Scientist: The target is a BadM/Rrf2 family transcriptional regulator from Actinomycetota, with this sequence: MLVITTKSPYALKALCELARRGDEGPVPIAEIARARDIPVQFLEGLFATLRRGGILQSQRGVKGGYQLARPPEEINLLEVVELLEGELGQGASEHGPIWEDVVRAVRDVLASQTLRDAVEREAHQAGATMYWI

The starting design is a 64-residue minibinder: STLFDELKEEAGGNPILLLVYAASALQRGFNPKTEEDRESDAGIDEEFLEEVAELVEEIRRESQ

A model of the two together, with the target as the first chain:
């Protein structure tokens, strides 16, 4: 049974692609979807949410597309996850204090990490593995 | 944990992406929105939680 949500993971992959491109200007969503192997219709919904949340901005027209609304070092990962998934850890108390502690730790790390951090880790992994040569 | 191993493969060696995968799985486990979510209680257990805790510590050490 495939029940795994892909909202935040796919959103992060797409945001990392935009951040990697830097100041190339707006990127068509189909190009982003193709670059990261994301179903384009699914990505459209994610990007609409991210735009409304102030993480992305869009431009119409022939040279239109999406781009980051803020520098990657200013885009907090917890902010991204909670925009897409809702408040992380809501309901954890019903499962016990160990669950609450781990969720708090996850929230703290996500709050301390930015989109730039995620892009840098991705680039570091690419340089460290033989798969990338 | 079987679930954690699957997420690790999806993350392709990126621990930040893995943490985002794990956060999404925890959120669905805590707040099922559909009958399918409730029936897919697979993999969110104490072993999964322990592996997530270890991941958090790994990221913290690497963020020095």

How does it sit on the target?

Colleague: Every structure and binding effect here is computed, a judgment from a predicted interface with no measurement behind it. The binder's second helix lays I16, L17, L19 and V20 against a largely hydrophobic surface, while its S24 and Q27 form hydrogen bonds around target E85. The fourth helix runs along target I98 through Q113.

Scientist: Suppose the binder takes D41L. What happens to binding?

Colleague: D41, in the third helix, has no steady target contact. Binding is predicted to improve, and this variant becomes the working design, on which the next is built. Leucine makes no steady contact here either, so direct contacts don't explain the gain.

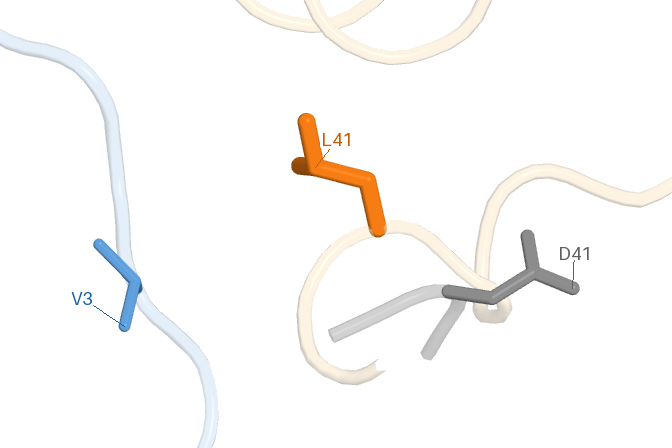
D41L near target V3, with the old side chain gray, the new one orange and target residues blue. Each close-up shows one of several predicted models, with close polar atoms joined by dashes; a bond that most other predictions lack is treated as absent in the text.

Scientist: Is S40I, next door, likely to strengthen binding?

Colleague: S40 only grazes target V3. Yes, predicted binding improves, and S40I joins the working design. Isoleucine has no steady partner, but binder S24 now meets target T6, binder L26 meets target W99, and binder R28 hydrogen-bonds to the target's T5 backbone. A medium-sized hydrophobic residue may help indirectly by settling the binder's shape.

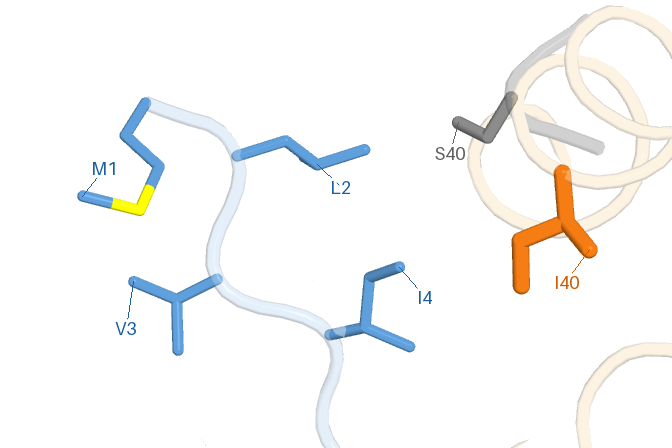
S40I beside target M1, L2, V3 and I4.

Scientist: Will G29S let the binder engage more strongly?

Colleague: G29, in the second helix, brushes target H95. No, it is expected to engage about as strongly, so glycine stays. Serine skims target H95 and W99, apparently adding little, and binder F30 loses its backbone hydrogen bond to H95.

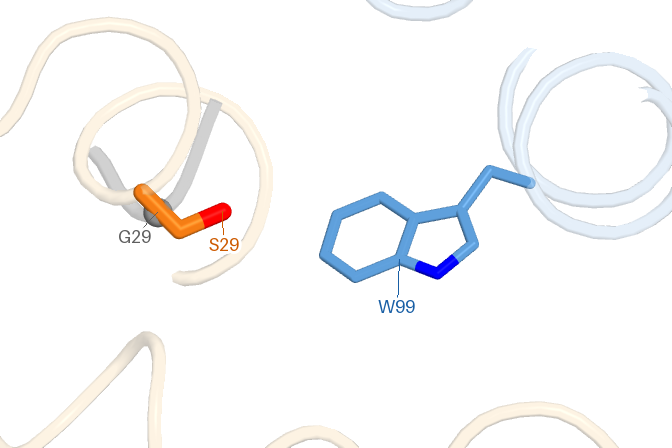
G29S beside target W99.

Scientist: Does L19Y reduce the binder's hold?

Colleague: L19, in the second helix, nestles against target V106, V109 and L110. Yes, the predicted hold is greatly reduced, and leucine stays. The variant cannot be placed reliably on the target. Tyrosine is probably too large or too polar for this aliphatic patch.

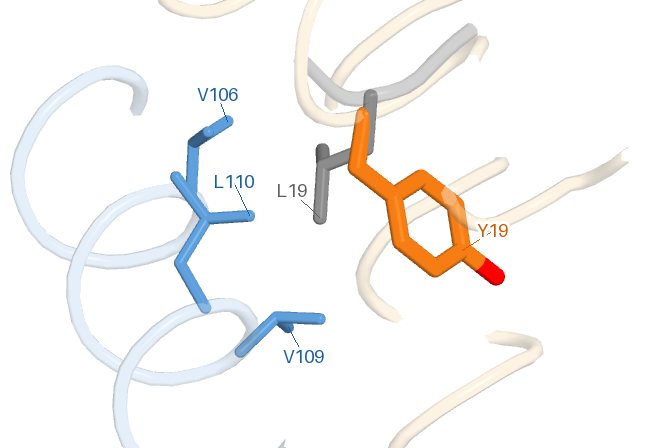
L19Y with target V106, V109 and L110.

Scientist: What would happen with R60E?

Colleague: R60, in the fourth helix, rests on target V109. Little change is predicted, and arginine stays. Glutamate rests on V109 too, suggesting that this contact doesn't depend on charge. Elsewhere, binder L41 gains target H95 while binder L26 loses target W99.

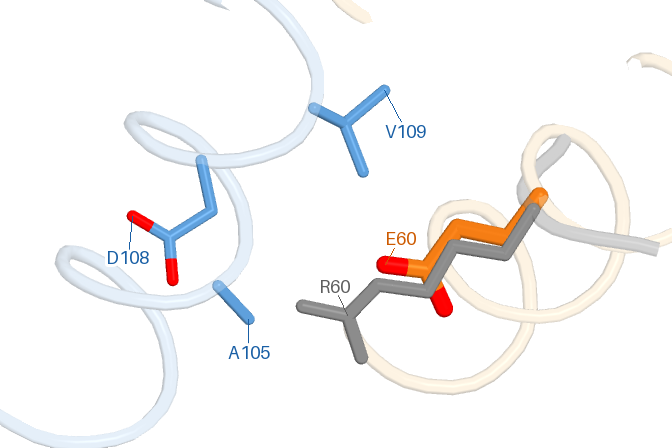
R60E with target A105, D108 and V109.

Scientist: Is G13P+F30A likely to strengthen binding?

Colleague: G13, in a loop, hydrogen-bonds through its backbone to target Q125. F30, ending the second helix, contacts target G89, A92, W99 and V103, and its backbone bonds to H95. Yes, binding is predicted to strengthen, and both substitutions enter the working design.

Proline lies against Q125 in place of the hydrogen bond, and alanine keeps W99 and the H95 bond. Binder L26 gains target V103 and binder L41 gains H95, while binder S24 leaves target T6. Proline may stiffen the loop, or alanine may let its neighbors settle closer, but neither can be credited alone.

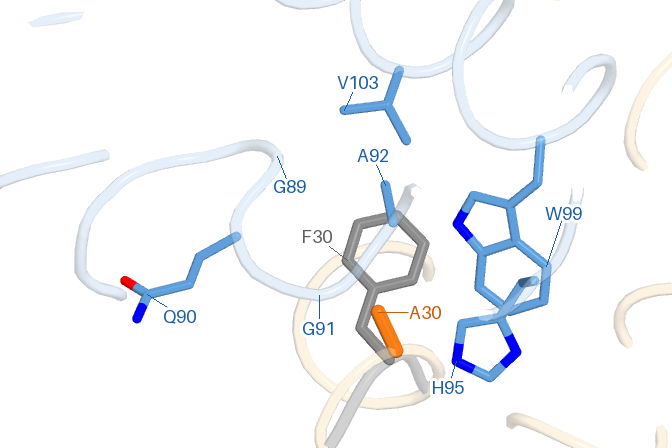
F30A with target G89, A92, H95, W99 and V103 among the residues drawn.

Scientist: Will E62R make the binder engage more strongly?

Colleague: E62, in the fourth helix, forms a salt bridge with target R121. No, modelled binding is about the same, and glutamate stays. Arginine still lies against R121, now with like charges close together, and binder E39 picks up target L2. The salt bridge seems to contribute little.

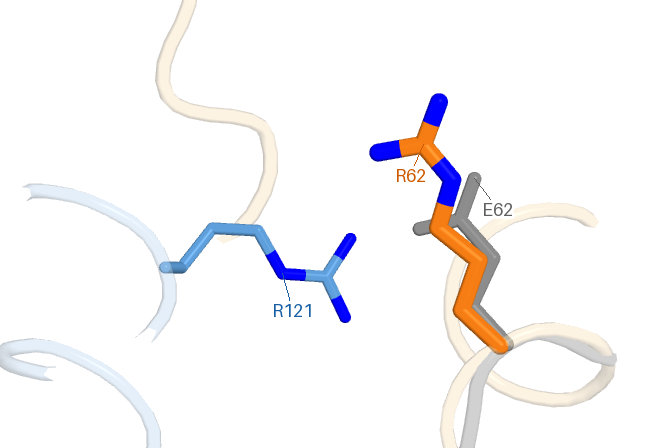
E62R beside target R121.

Scientist: Does I40W loosen the hold?

Colleague: I40 has no steady target contact. Yes, the predicted hold is far weaker, so isoleucine stays. Tryptophan finds no steady partner either, and the binder shifts. Its R28 and A30 lose their hydrogen bonds to target T5 and H95, and its L41 comes off target W99. The position seems to suit moderate hydrophobic bulk, with a large ring disturbing how the binder sits.

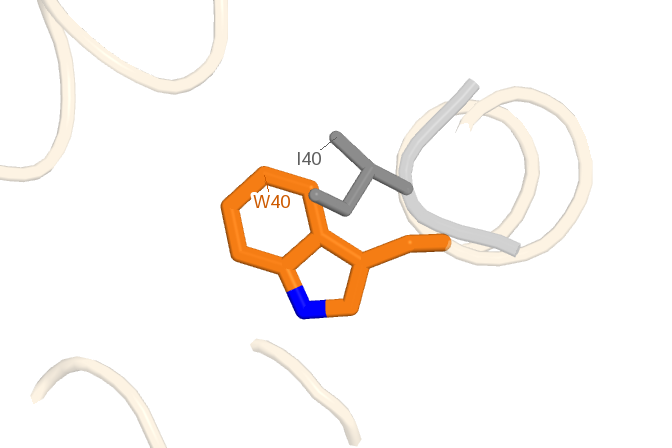
I40W, with the earlier binder overlaid on the variant and no target residue near enough to draw.

Scientist: Suppose R60I goes in. What happens?

Colleague: R60 still leans on target V109. Predicted binding hardly changes, and the substitution is left out. Isoleucine makes the same contact, so the carbon stretch of arginine or glutamate probably supplies all the packing this spot needs.

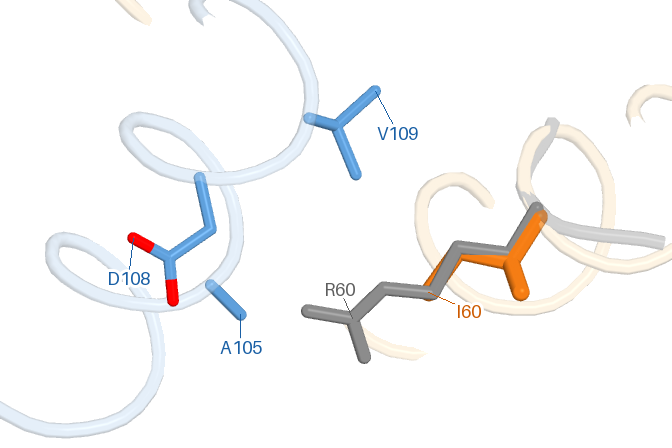
R60I with target A105, D108 and V109.

Scientist: Is L41F likely to strengthen binding?

Colleague: In the working design, L41 now sits against target H95 and W99. No, binding is predicted to weaken sharply, and leucine stays. No dependable bound arrangement emerges. The rigid ring probably cannot fit where leucine does, so being hydrophobic is not enough.

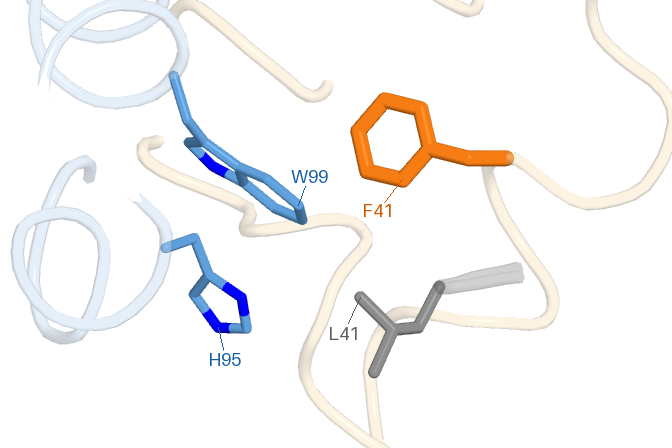
L41F overlaid on the working design's pose, with target H95 and W99.

Scientist: Will Q27N give stronger engagement?

Colleague: Q27, in the second helix, touches target L88 and hydrogen-bonds to the backbone of E87 and G89. No, computed binding is about as strong, and glutamine stays. Asparagine keeps L88 and bonds to the target's E85 backbone instead. Binder S24 and R28 gain target T6, while binder A23 loses L88. This target backbone apparently offers partners for an amide of either length.

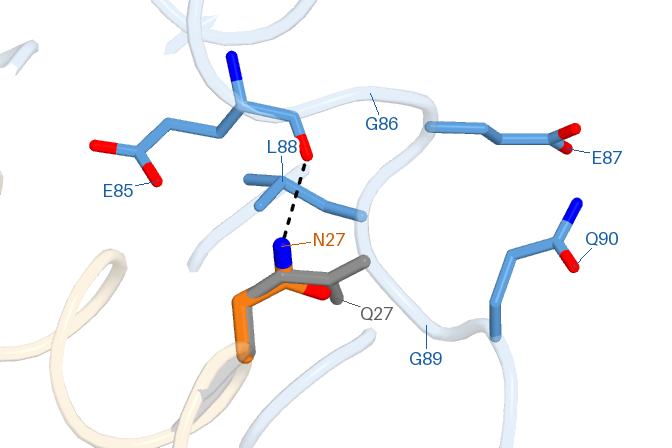
Q27N along target E85 through Q90.

Scientist: Does E10D reduce the hold?

Colleague: E10, in the first helix, only just reaches target K13. No, the predicted hold is unaffected, and glutamate stays. Aspartate keeps the same charge and marginal contact, which may be why. Binder I40 also gains a contact with target I4.

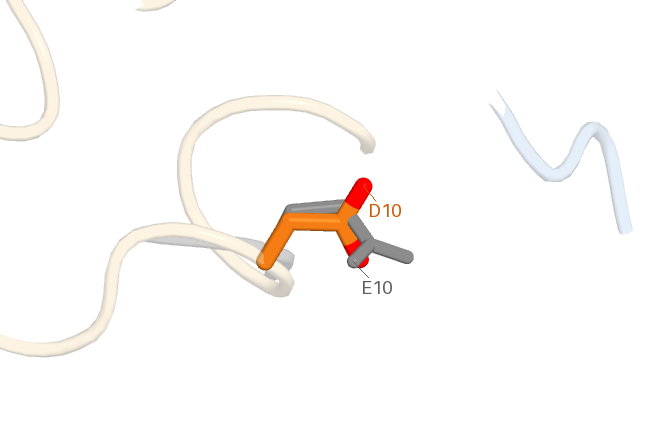
E10D, with no target residue near enough to draw.

Scientist: What would E36M do to binding?

Colleague: E36, in the third helix, lightly brushes target V3, I4 and T5. Binding is predicted to weaken greatly, so glutamate stays. Methionine brushes only V3, and binder V20 and A23 lose target V81 and L88, while binder S24 loses its hydrogen bond to target E85. The second helix appears less well seated, though the faint contacts at position 36 don't explain why.

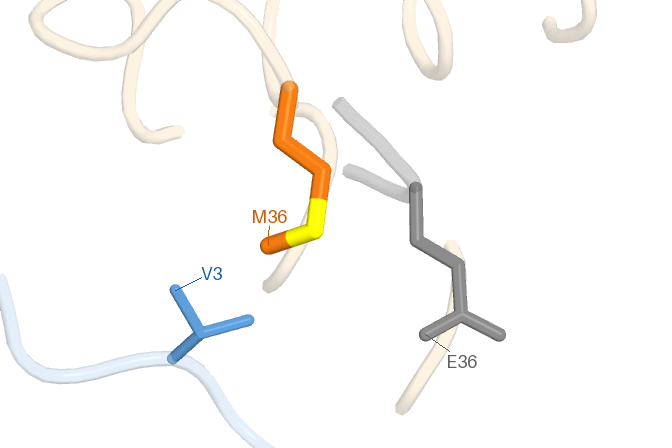
E36M near target V3, with the earlier binder overlaid on the variant.

Scientist: Is L26F likely to improve binding?

Colleague: L26, in the second helix, lies against target W99 and V103. No, it is predicted to be neutral, and leucine stays. Phenylalanine keeps both and adds target V102. Binder Y21 and Q27 gain hydrogen bonds to target K13 and the E85 backbone, and binder S24 meets target P9, but binder A30 loses W99. There seems to be room for a ring, yet the added contacts bring no predicted benefit.

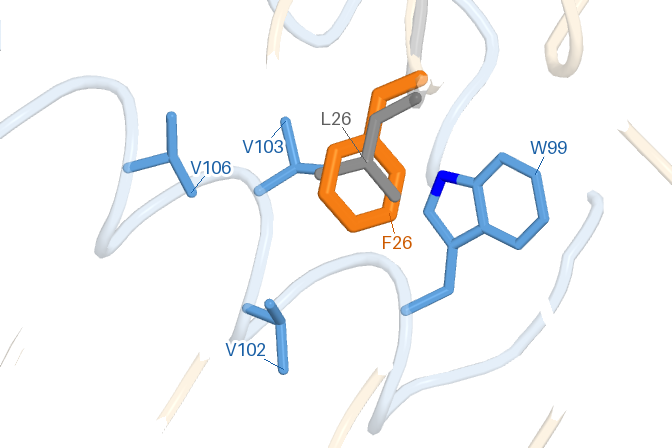
L26F with target W99, V102, V103 and V106.

Scientist: Will E6D let it engage more strongly?

Colleague: E6, in the first helix, rests on target L2. No, engagement is expected to be similar, and glutamate stays. The shorter aspartate merely grazes target M1 and L2, suggesting that this contact matters little.

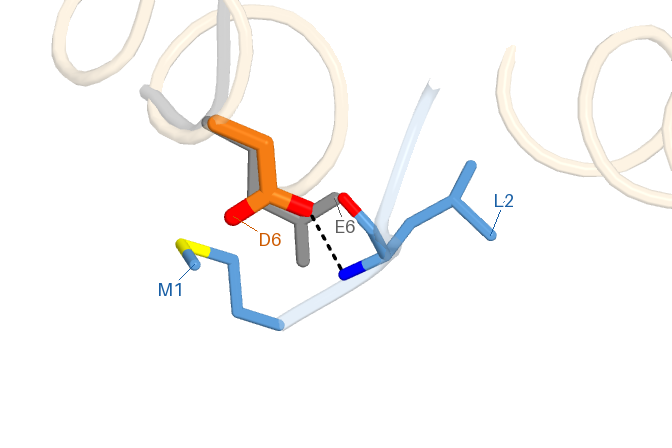
E6D beside target M1 and L2.

Scientist: Does A30H weaken the hold?

Colleague: A30 touches target W99 and bonds through its backbone to H95. No, the modelled hold is about the same, and alanine stays. Histidine keeps the H95 bond and trades W99 for target G89 and a hydrogen bond to the Q90 backbone. Binder N31 loses its own bond to Q90, and binder A23 loses target L88, so gains and losses may cancel.

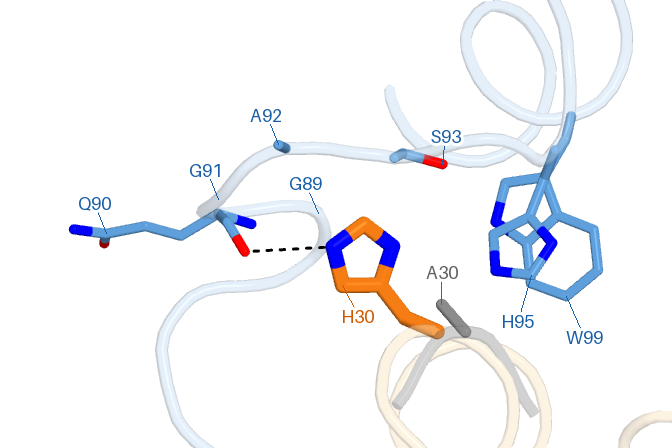
A30H with target G89 through S93, H95 and W99.

Scientist: Suppose I59Q is introduced. What happens?

Colleague: I59, in the fourth helix, presses on target V109. Predicted binding falls steeply, and isoleucine stays. The binder's placement becomes uncertain, leaving no contacts to read. A polar amide probably disrupts hydrophobic packing here, although neighboring position 60 touches the same valine and accepts either charge.

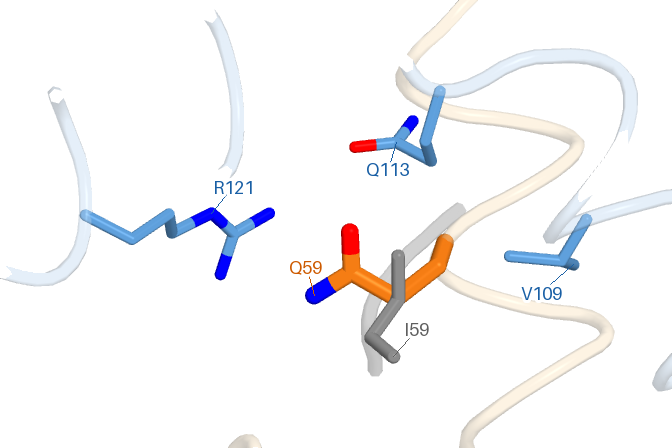
I59Q overlaid on the working design's pose, with target V109, Q113 and R121.

Scientist: Is P13D+G29L likely to strengthen binding?

Colleague: P13 lies against target Q125, and G29 skims target H95 and W99. No, binding is predicted to weaken, and neither is kept. Aspartate bonds through its backbone to Q125, and leucine contacts target I4 and W99. However, binder L17 loses target L12, and binder R28 loses its bond to target T5. A looser loop or crowding at position 29 could be responsible, and this variant cannot separate them.

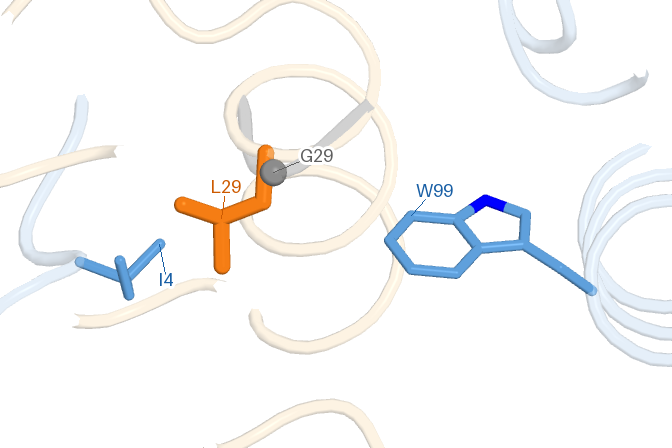
G29L with target I4 and W99.

Scientist: Will I16F+E36V let the binder engage more strongly?

Colleague: I16, early in the second helix, contacts target D117, A118 and R121, while E36 grazes target V3, I4 and T5. No, it is predicted to engage far less strongly, and neither is kept. There is no trustworthy pose to inspect. The ring may crowd the interface, but E36M also fares badly, so losing that glutamate could be enough.

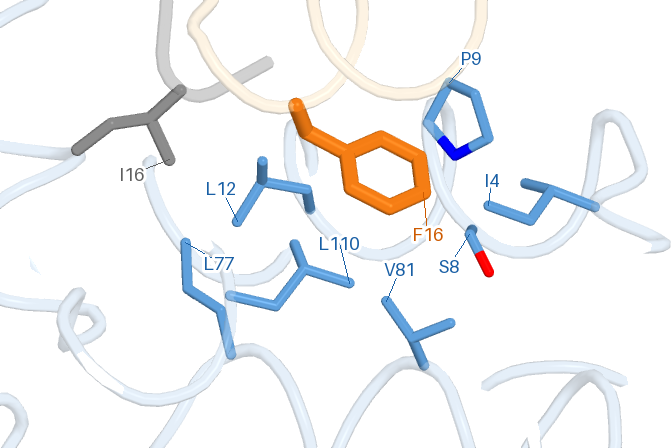
I16F with target I4, S8, P9, L12, L77, V81 and L110.

Scientist: Which design ranks best overall?

Colleague: The working design with G13P+F30A+S40I+D41L. It is predicted to bind far better than the start, with a confidently modelled interface. Its sequence is: STLFDELKEEAGPNPILLLVYAASALQRGANPKTEEDREILAGIDEEFLEEVAELVEEIRRESQ

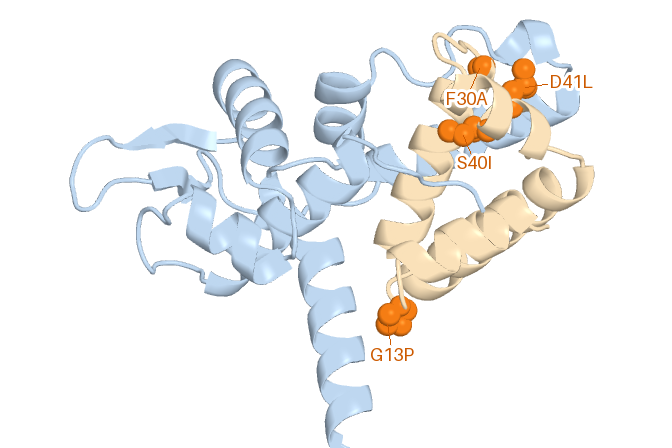
The whole final complex, with the target pale blue, the binder pale orange and side chains that differ from the start as orange spheres.

Scientist: So what does this target want from a binder?

Colleague: The predictions favor aliphatic side chains on its hydrophobic helical surfaces. Binder I16, L17 and V20 cover target A118, L12 and V81, binder L19, V56 and I59 gather around target V109, and binder L26, L41, I44 and L49 surround target W99. Binder S24, Q27, R28 and N31 add hydrogen bonds, mostly to target backbone. Several of these positions are never varied, so their roles rest on modelled contacts alone.

Among the varied binder positions, the predictions favor leucine at 19 and 41, isoleucine at 40 and 59, glutamate at 36, and proline at 13 together with alanine at 30. They tolerate either amide at 27, phenylalanine at 26, histidine at 30, shorter acids at 6 and 10, and reversed charge at 60 or 62. They argue against aromatic rings at 19, 40 and 41, a polar amide at 59, and hydrophobic replacements for E36, however little it touches the target.